The target is DNA polymerase subunit beta from the Terrabacteria group.

Target sequence: MQDIQPVKTQIPIDYKKIIEFCQRWQIAELALFGSVLRDDFQLDSSDIDVLVVFADEVKNTIEDLLDMEDELKTIFGRDVDLVERRIIEQSRNYLRRQAILNSAKAIYATP

Starting antibody Fv, numbered sequentially along each chain: VH: QITLKESGPTLVKPTQTLTLTCTVSGFSLTDAWVHWIRQPPGKALEWLGVIGQKGRKRYNAAFMSRLTITKDNSKNQVVLTMNNMDPVDTATYYCARSTKEVPGMDYWGQGTLVTVSS VL: DIQMTQSPSSLSASVGDRVTITCKASQDIENYLAWYQQKPGKAPKLLIYDASKRYTGVPDRFSGSGYGTDFTFTISSLQPEDIATYFCQQAYDTPATFGQGTKLEIK

Predicted starting complex, target first:
């Protein structure tokens, strides 16, 4: 089992629901990034930024990602912006790419 | 039989707001995603955005500031609103569906030509 | 945005010929690629999804292949009703983007 470190966030996290969600969607790693990890998070308006890696050979469509965002909205109680790590790694926006990849904190990882 | 049909004005003046309605039949909007795509005369197709089964949306960033997609499941309608129209927005506008089973856009409306001119 | 470049932009072929059209993505899109047929004044029709899977009802003469950045669409034996413009489309990331099209004519 990969080690899941406690992550300080601006909202409570239901790890039981996150584990079930990740297992059902075959997610290898789910991380938080952006303002939810920082003091500038706005409790009444900020979205949750989520970075995911899927297990090898898992293929998801844009439509699947929209469904995952809807389910995560239920889990976190607010809107979620779900981003795949593979897309960020190919991004031409170097500053955004580095900011996301360097700051993301995993809350779920497969063993 | 699955169908989609675009309806709305065919002539719009610059700065006006375009509203197009996609009416679907033969499937439920709770079982599919509906995309809006346009094709300027003689040019490639441009994807505008999508609305999902539960109403979650994605927009093309190039149009995001002036684009809204909404739906009414009970009326089988998806509505595109596009503010501040310009002559370069002249195009044939399509709605199209996709599903989990076939992620390509498997059914398209016939399209409606919208001309933006004074 | 992911750029999709088709080649050739137009082509003429005879009935019975094998026709090949290519599509190149500006980045790795795995197999998230669709092919469409569009006849003049009509909406596109889906032929191929996931780079190589034929949509229901599409004749066997249409096929697709590729992975990563380079994709090929083939008509094994051209028929008169295949006169159309053909487009590739990536479904890897938003916005979905389309190739500029390949216009196919019969000699």
């Amino acid at each position: 089992m990969q080690d899941i470190q406690p992550v300080k966030t601006q909202i409570p996290i239901d790890y039981k629901k996150i584990i079930e969600f990740c297992q059902r969607w075959q997610i290898a790693e789910l991380a938080l990034f952006g303002s939810v990890l920082r003091d500038d998070f706005q409790l009444d308006s900020s979205d949750i930024d989520v970075l995911v890696v899927f297990a090898d050979e898992v293929k998801n469509t844009i439509e699947d990602l929209l469904d995952m965002e809807d389910e995560l909205k239920t889990i976190f109680g607010r809107d979620v912006d779900l981003v795949e790590r593979r897309i960020i790694e190919q991004s031409r926006n170097y500053l955004r790419r580095q900011a996301i990849l360097n700051s993301a904190k995993a809350i779920y990882a497969t063993p | 039989q699955i169908t989609l049909k675009e309806s709305g004005p065919t002539l719009v003046k610059p700065t006006q707001t375009l509203t197009l309605t996609c009416t679907v039949s033969g499937f439920s909007l709770t079982d599919a995603w509906v995309h809006w795509i346009r094709q300027p005369p003689g040019k490639a197709l441009e994807w505008l955005g999508v609305i999902g089964q539960k109403g979650r949306k994605r927009y093309n960033a190039a149009f995001m500031s002036r684009l809204t997609i909404t739906k009414d499941n009970s009326k089988n309608q998806v509505v595109l609103t596009m503010n501040n129209m310009d002559p370069v927005d002249t195009a044939t506008y399509y709605c199209a569906r996709s599903t989990k089973e076939v992620p390509g856009m498997d059914y398209w409306g016939q399209g409606t030509l919208v001309t933006v001119s004074s | 945005d992911i750029q999709m470049t088709q080649s050739p932009s137009s082509l003429s072929a005879s009935v019975g010929d094998r026709v090949t059209i290519t599509c190149k993505a500006s980045q790795d899109i795995e197999n998230y690629l669709a092919w469409y047929q569009q006849k003049p004044g009509k909406a596109p029709k889906l032929l191929i999804y996931d780079a190589s899977k034929r949509y229901t009802g599409v004749p066997d003469r249409f096929s697709g292949s590729g992975y990563g950045t380079d994709f090929t669409f083939t008509i094994s034996s051209l028929q008169p009703e295949d006169i159309a413009t053909y487009f590739c489309q990536q479904a890897y990331d938003t916005p979905a983007t389309f190739g500029q099209g390949t216009k196919l004519e019969i000699k």

Every structure and outcome here is a computed prediction, and none has been tested at the bench.

The first candidate changes light-chain asparagine 31 to aspartate in CDR-L1, and is predicted to be less sticky toward the target. Asn31 only grazes target Lys59. A negative charge beside a lysine sounds attractive, but the candidate has no reliable bound structure to explain the loss. The starting design remains the current lead.

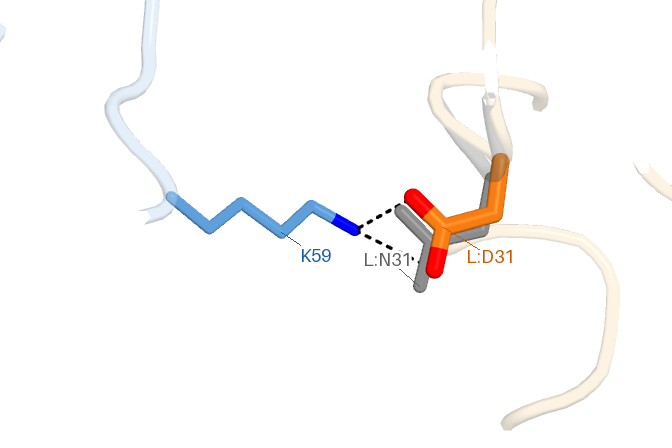
Light-chain asparagine 31 to aspartate beside target Lys59, with the old side chain gray, the new one orange and the target blue. Each close-up shows one of several predicted models, with close polar atoms joined by dashes; a bond that most other predictions lack is treated as absent in the text.

Under the next edits, light-chain aspartate 50 to glutamate and tyrosine 92 to tryptophan, predicted affinity drops sharply. In CDR-L2, Asp50 forms a salt bridge with target Lys59. In CDR-L3, Tyr92 lies against target Arg86 and Ile87 and hydrogen-bonds to Arg86 and Gln90. Both replacements are larger and may fit poorly, but the candidate's placement is uncertain and neither edit can be singled out.

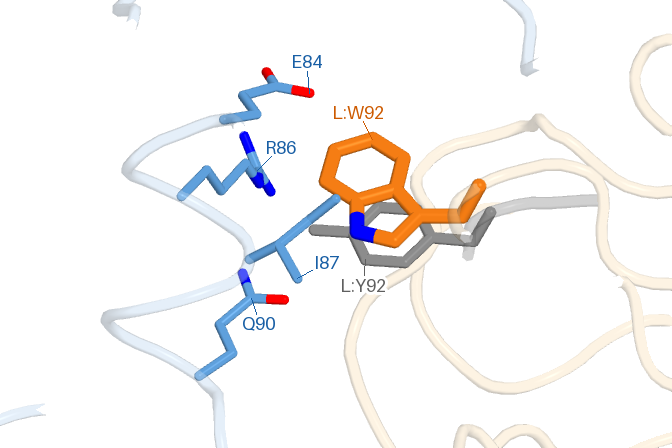
Light-chain tyrosine 92 to tryptophan, with target Glu84, Arg86, Ile87 and Gln90.

Changing heavy-chain serine 98 to tyrosine in CDR-H3 improves predicted binding. The serine hydrogen-bonds to target Glu63, whereas the tyrosine rests against that residue and bonds to target Thr61, probably filling the space better. Heavy-chain Gln53 also gains a hydrogen bond to target Asp67, though heavy-chain Pro103 and light-chain Asp28 lose contacts. This candidate becomes the current lead.

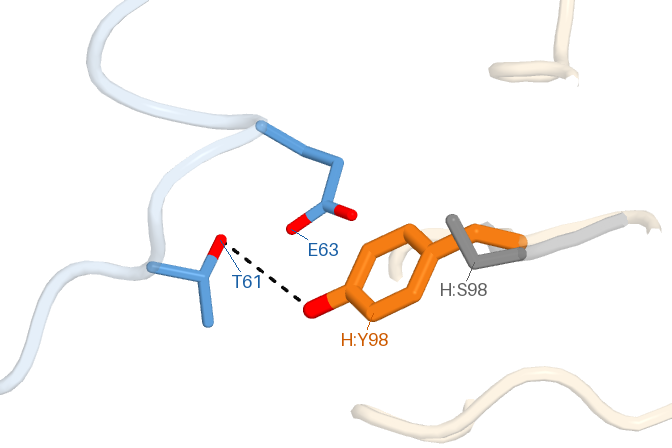
Heavy-chain serine 98 to tyrosine, with target Thr61 and Glu63.

With light-chain tyrosine 32 to valine, the next candidate is predicted to underperform the current lead. The CDR-L1 tyrosine covers target Lys59 and Asn60 and hydrogen-bonds to the Asn60 backbone. Valine seems too short to do either job, and new salt bridges elsewhere do not make up the difference.

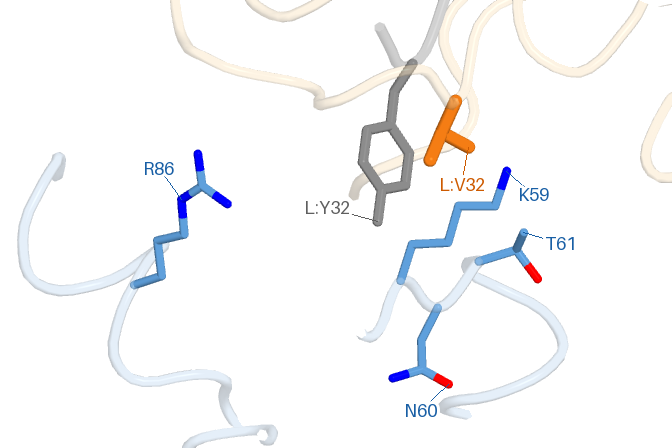
Light-chain tyrosine 32 to valine, with target Lys59, Asn60, Thr61 and Arg86.

Let's talk about heavy-chain valine 50 to asparagine in CDR-H2. It badly hurts predicted binding. Val50 sits against target Leu66, a hydrophobic pairing that a polar amide would probably spoil. No convincing complex emerges for this candidate.

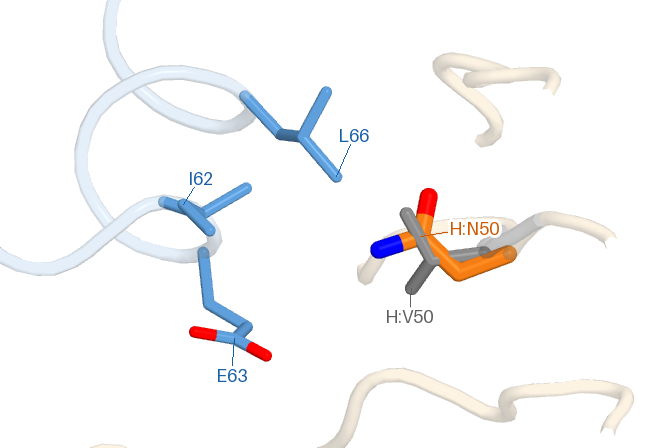
Heavy-chain valine 50 to asparagine, overlaid on the earlier design's pose, with target Ile62, Glu63 and Leu66.

The computed binding call for light-chain aspartate 93 to serine is essentially no change. This CDR-L3 aspartate leans on target Ile87, while serine only brushes Ile87 and nearby Ile62. The contact apparently contributes little, and the current lead keeps its aspartate.

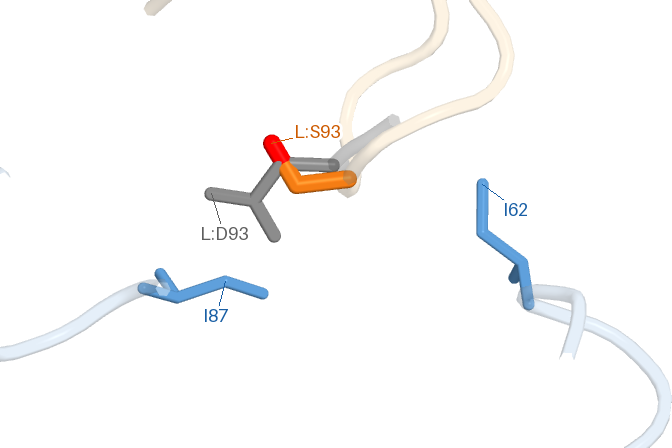
Light-chain aspartate 93 to serine, with target Ile62 and Ile87.

Changing light-chain aspartate 50 to alanine makes the modelled binder less sticky. Alanine cannot keep the salt bridge to target Lys59, and light-chain Asn31 loses a hydrogen bond to the same lysine. Light-chain Glu30 pairs with it instead, but that appears to be an incomplete substitute.

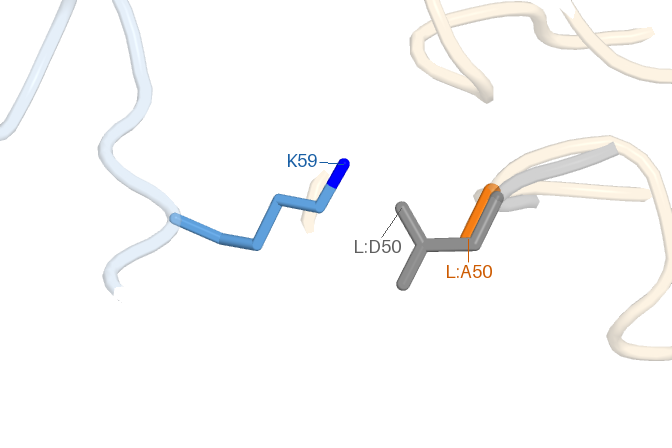
Light-chain aspartate 50 to alanine, with target Lys59.

Under heavy-chain valine 50 to tryptophan plus light-chain aspartate 50 to asparagine, predicted affinity falls steeply. The first edit may crowd target Leu66, and the second removes the charge facing target Lys59. Either could be responsible, and there is no dependable bound structure to inspect.

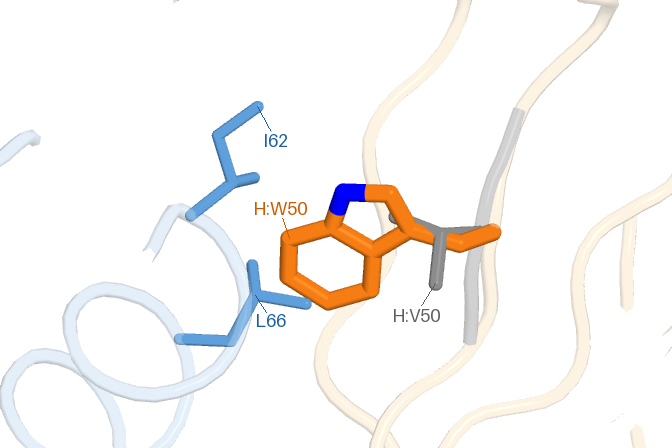
Heavy-chain valine 50 to tryptophan, overlaid on the earlier design's pose, with target Ile62 and Leu66.

Together, heavy-chain lysine 54 to phenylalanine and tyrosine 98 to valine improve predicted binding. In CDR-H2, Phe54 spreads across target Asp67 and Asp70, where the lysine meets only Asp70. Val98 gives up the hydrogen bond to target Thr61 but stays against Glu63. Heavy-chain Arg56 also settles against target Asp70 and bonds to it through its own backbone. A closer fit may explain the gain, though the credit belongs to the pair. Both edits enter the current lead.

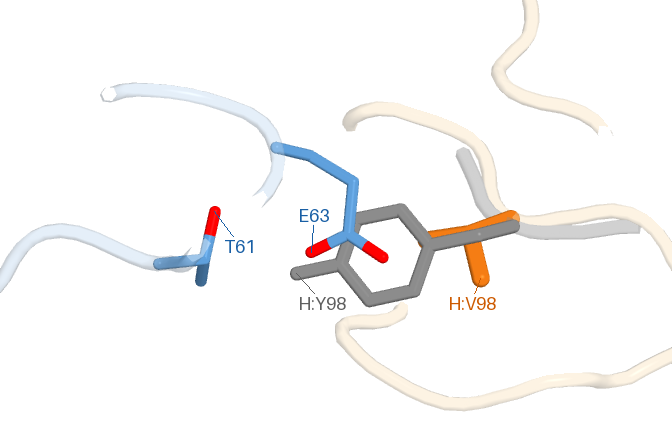
Heavy-chain tyrosine 98 to valine, with target Thr61 and Glu63.

A candidate carrying light-chain alanine 91 to threonine and tyrosine 92 to phenylalanine roughly matches the current lead in predicted binding. Either residue at position 91 of CDR-L3 just skims target Ile62. Phe92 lacks the hydroxyl that bonds to target Arg86 and Gln90, but its ring stays on Ile87. New contacts, including a hydrogen bond from light-chain Tyr32 to target Arg86, may compensate. Neither edit is kept.

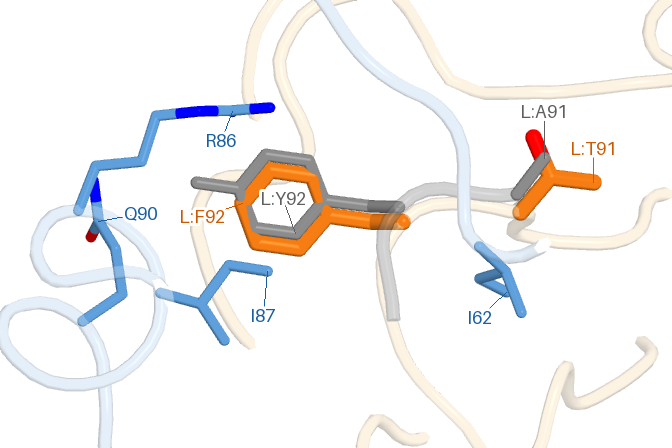
Light-chain alanine 91 to threonine and tyrosine 92 to phenylalanine, with target Ile62, Arg86, Ile87 and Gln90.

Now consider heavy-chain valine 50 to tyrosine with light-chain alanine 91 to tryptophan. The pair severely hurts predicted binding. Small side chains near target Leu66 and Ile62 give way to large rings, so crowding is plausible, although the candidate cannot be placed reliably enough to show it.

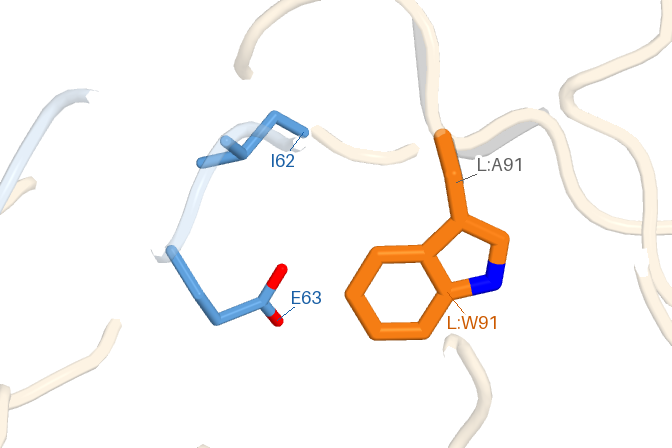
Light-chain alanine 91 to tryptophan, overlaid on the earlier design's pose, with target Ile62 and Glu63.

For heavy-chain isoleucine 51 to lysine with light-chain glutamine 27 to serine, the binding prediction is about even. Ile51 in CDR-H2 has no lasting target contact, and lysine hardly reaches target Leu66. In CDR-L1, the shorter serine loses glutamine's hydrogen bond to target Gln90. The heavy chain gains backbone bonds to target Asp70 while loosening around Glu63 and Asp67, so the shifts may cancel. The current lead stands.

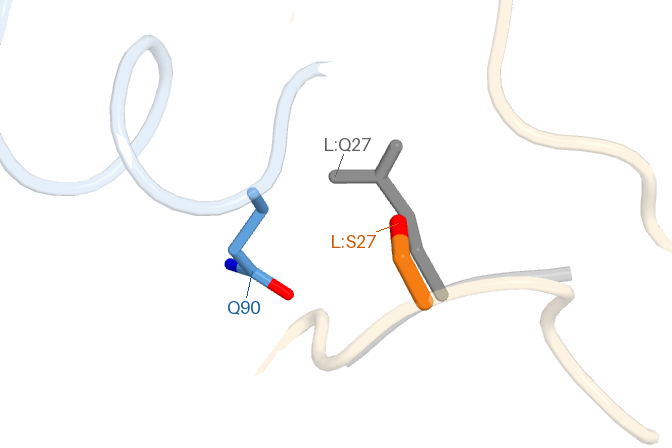
Light-chain glutamine 27 to serine, with target Gln90.

Changing heavy-chain arginine 58 to tyrosine in CDR-H2 leaves the modelled binder far less sticky. Tyrosine preserves the contact with target Leu66 but loses the salt bridge to Glu69, and the backbone bond from heavy-chain Arg56 to target Asp70 also goes. The positive charge looks important here.

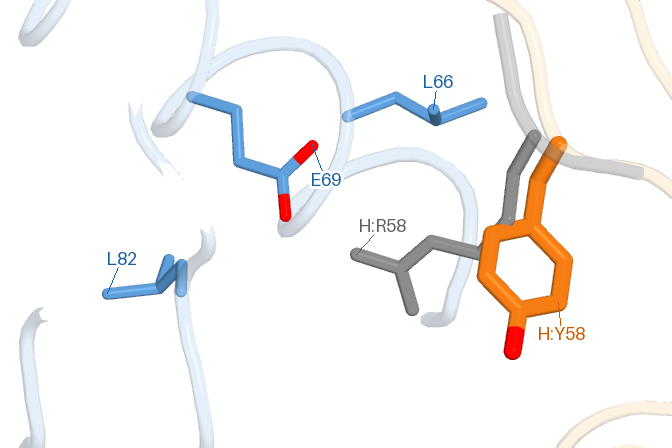
Heavy-chain arginine 58 to tyrosine, with target Leu66, Glu69 and Leu82.

Under heavy-chain glycine 52 to lysine and light-chain aspartate 28 to methionine, predicted affinity plunges. Gly52 in CDR-H2 lightly touches target Leu66, as Asp28 in CDR-L1 does target Gln90. There may be no room for a long side chain at the glycine, but with paired edits and no trustworthy complex, that remains a guess.

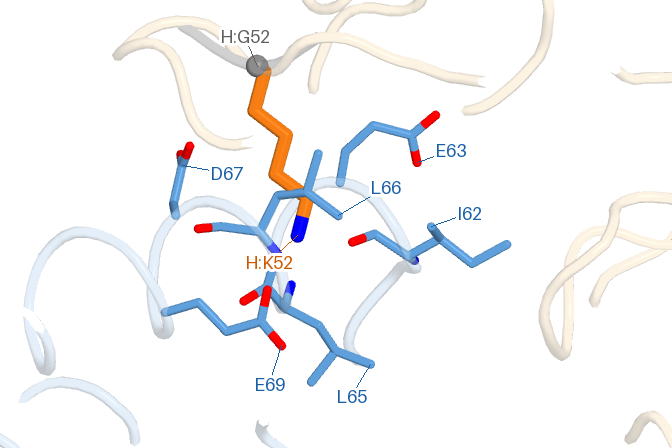
Heavy-chain glycine 52 to lysine, overlaid on the earlier design's pose, with target residues including Leu66, Asp67 and Glu69.

Combining heavy-chain glutamine 53 to methionine with light-chain tyrosine 92 to leucine weakens predicted binding. In CDR-H2, methionine loses glutamine's hydrogen bond to target Asp67. Leucine still meets target Ile87 but lets go of Arg86 and Gln90. Both edits remove polar contacts and neighboring ones slip too, which likely accounts for the loss.

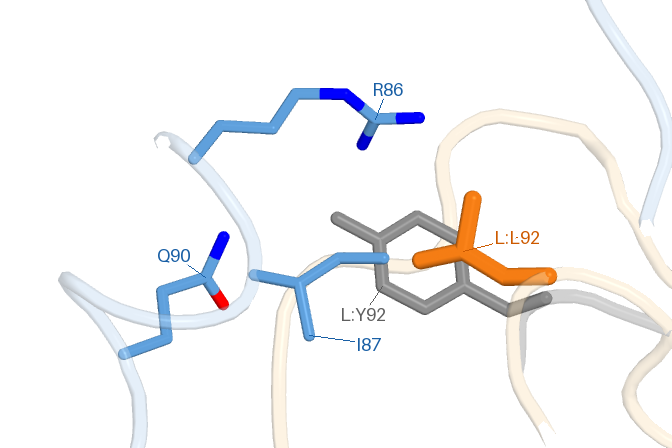
Light-chain tyrosine 92 to leucine, with target Arg86, Ile87 and Gln90.

With heavy-chain glutamine 53 to arginine, the next candidate is predicted to outperform the current lead. The hydrogen bond to target Asp67 becomes a salt bridge, which should suit this acidic helix. Heavy-chain Trp33 also gains contact with target Leu66, and heavy-chain Arg58 bonds to the backbone of target Leu82. The edit is carried forward.

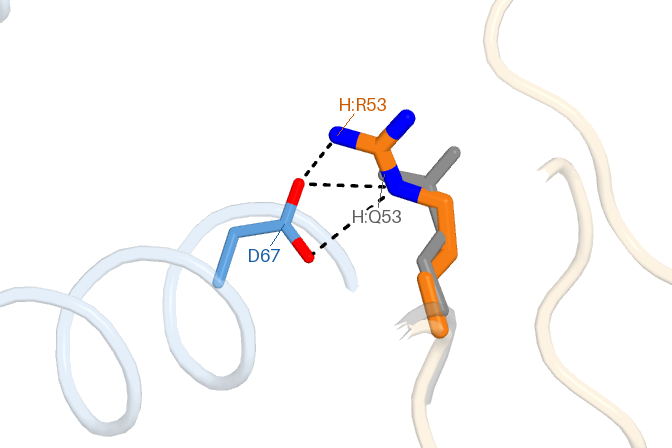
Heavy-chain glutamine 53 to arginine, with target Asp67.

Let's turn to heavy-chain arginine 56 to lysine in CDR-H2. It makes little difference to predicted binding. Lysine loses the salt bridge to target Glu69 but keeps the one to Asp81, along with the hydrogen bonds to Asp70 and Val80 and the packing against Leu66 and Glu69. Either long, positive side chain seems to serve, and Arg56 stays.

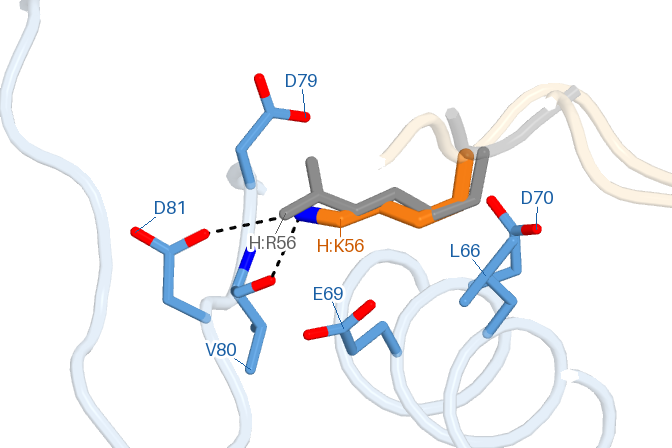
Heavy-chain arginine 56 to lysine, with target residues including Glu69, Asp70, Val80 and Asp81.

The computed binding call for heavy-chain tryptophan 33 to tyrosine with light-chain aspartate 93 to serine is roughly a tie. In CDR-H1, tyrosine still lies against target Glu63 and Asp67. It trades tryptophan's Leu66 contact and bond to the Glu63 backbone for a bond to Asp67. Ser93 again only skims target Ile62 and Ile87. A new salt bridge from heavy-chain Lys100 to target Asp67 may help offset the losses. Neither edit is adopted.

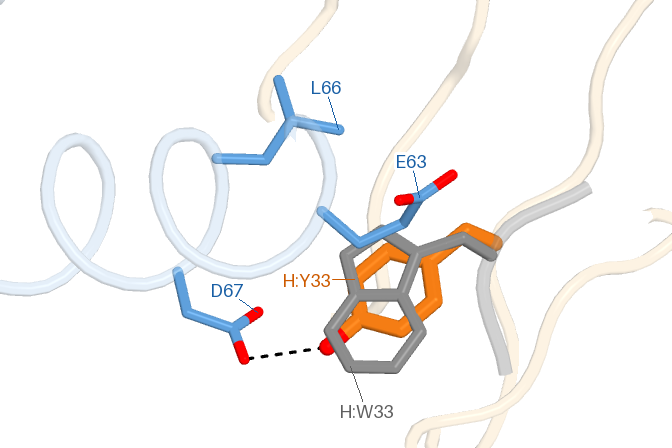
Heavy-chain tryptophan 33 to tyrosine, with target Glu63, Leu66 and Asp67.

The best design overall differs from the start by heavy-chain glutamine 53 to arginine, lysine 54 to phenylalanine and serine 98 to valine. It is predicted to bind far better than the start, and its interface is modelled with confidence.

Its sequence: VH: QITLKESGPTLVKPTQTLTLTCTVSGFSLTDAWVHWIRQPPGKALEWLGVIGRFGRKRYNAAFMSRLTITKDNSKNQVVLTMNNMDPVDTATYYCARVTKEVPGMDYWGQGTLVTVSS VL: DIQMTQSPSSLSASVGDRVTITCKASQDIENYLAWYQQKPGKAPKLLIYDASKRYTGVPDRFSGSGYGTDFTFTISSLQPEDIATYFCQQAYDTPATFGQGTKLEIK

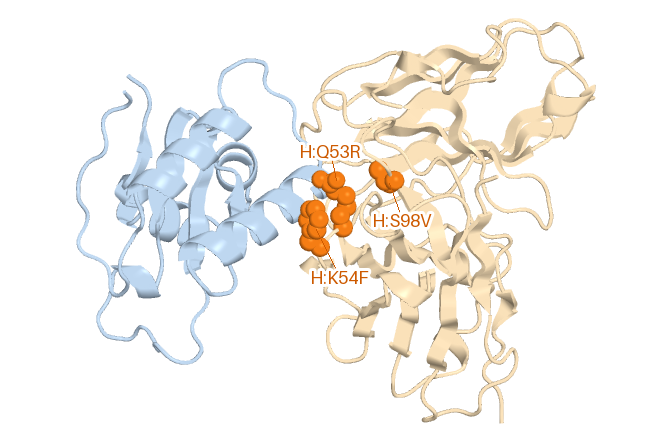
The final complex, with the target pale blue, the binder pale orange and the side chains that differ from the start as orange spheres.

Against this target, the predictions favor a heavy chain that brings positive charge to the acidic helix running through Glu63 to Asp70. Heavy-chain Arg53 pairs with target Asp67 and heavy-chain Arg58 with target Glu69, while position 56 accepts arginine or lysine. Around those charges, they favor close packing from the heavy chain: an aromatic ring at 33, a compact hydrophobic valine at 50, and Phe54 together with Val98.

On the light chain, the predictions favor Tyr32 and Asp50 near target Lys59, although the Asp50 salt bridge is not seen in the final complex. Tyrosine, or possibly phenylalanine, suits light-chain position 92 against target Ile87, and light-chain positions 27 and 93 look more forgiving.

The clearest things to avoid are a polar residue at heavy-chain 50, a small one at light-chain 32, and loss of charge at heavy-chain 58 or light-chain 50. Large side chains at heavy-chain 50 and 52 or light-chain 91 also look risky, though that evidence comes only from paired edits.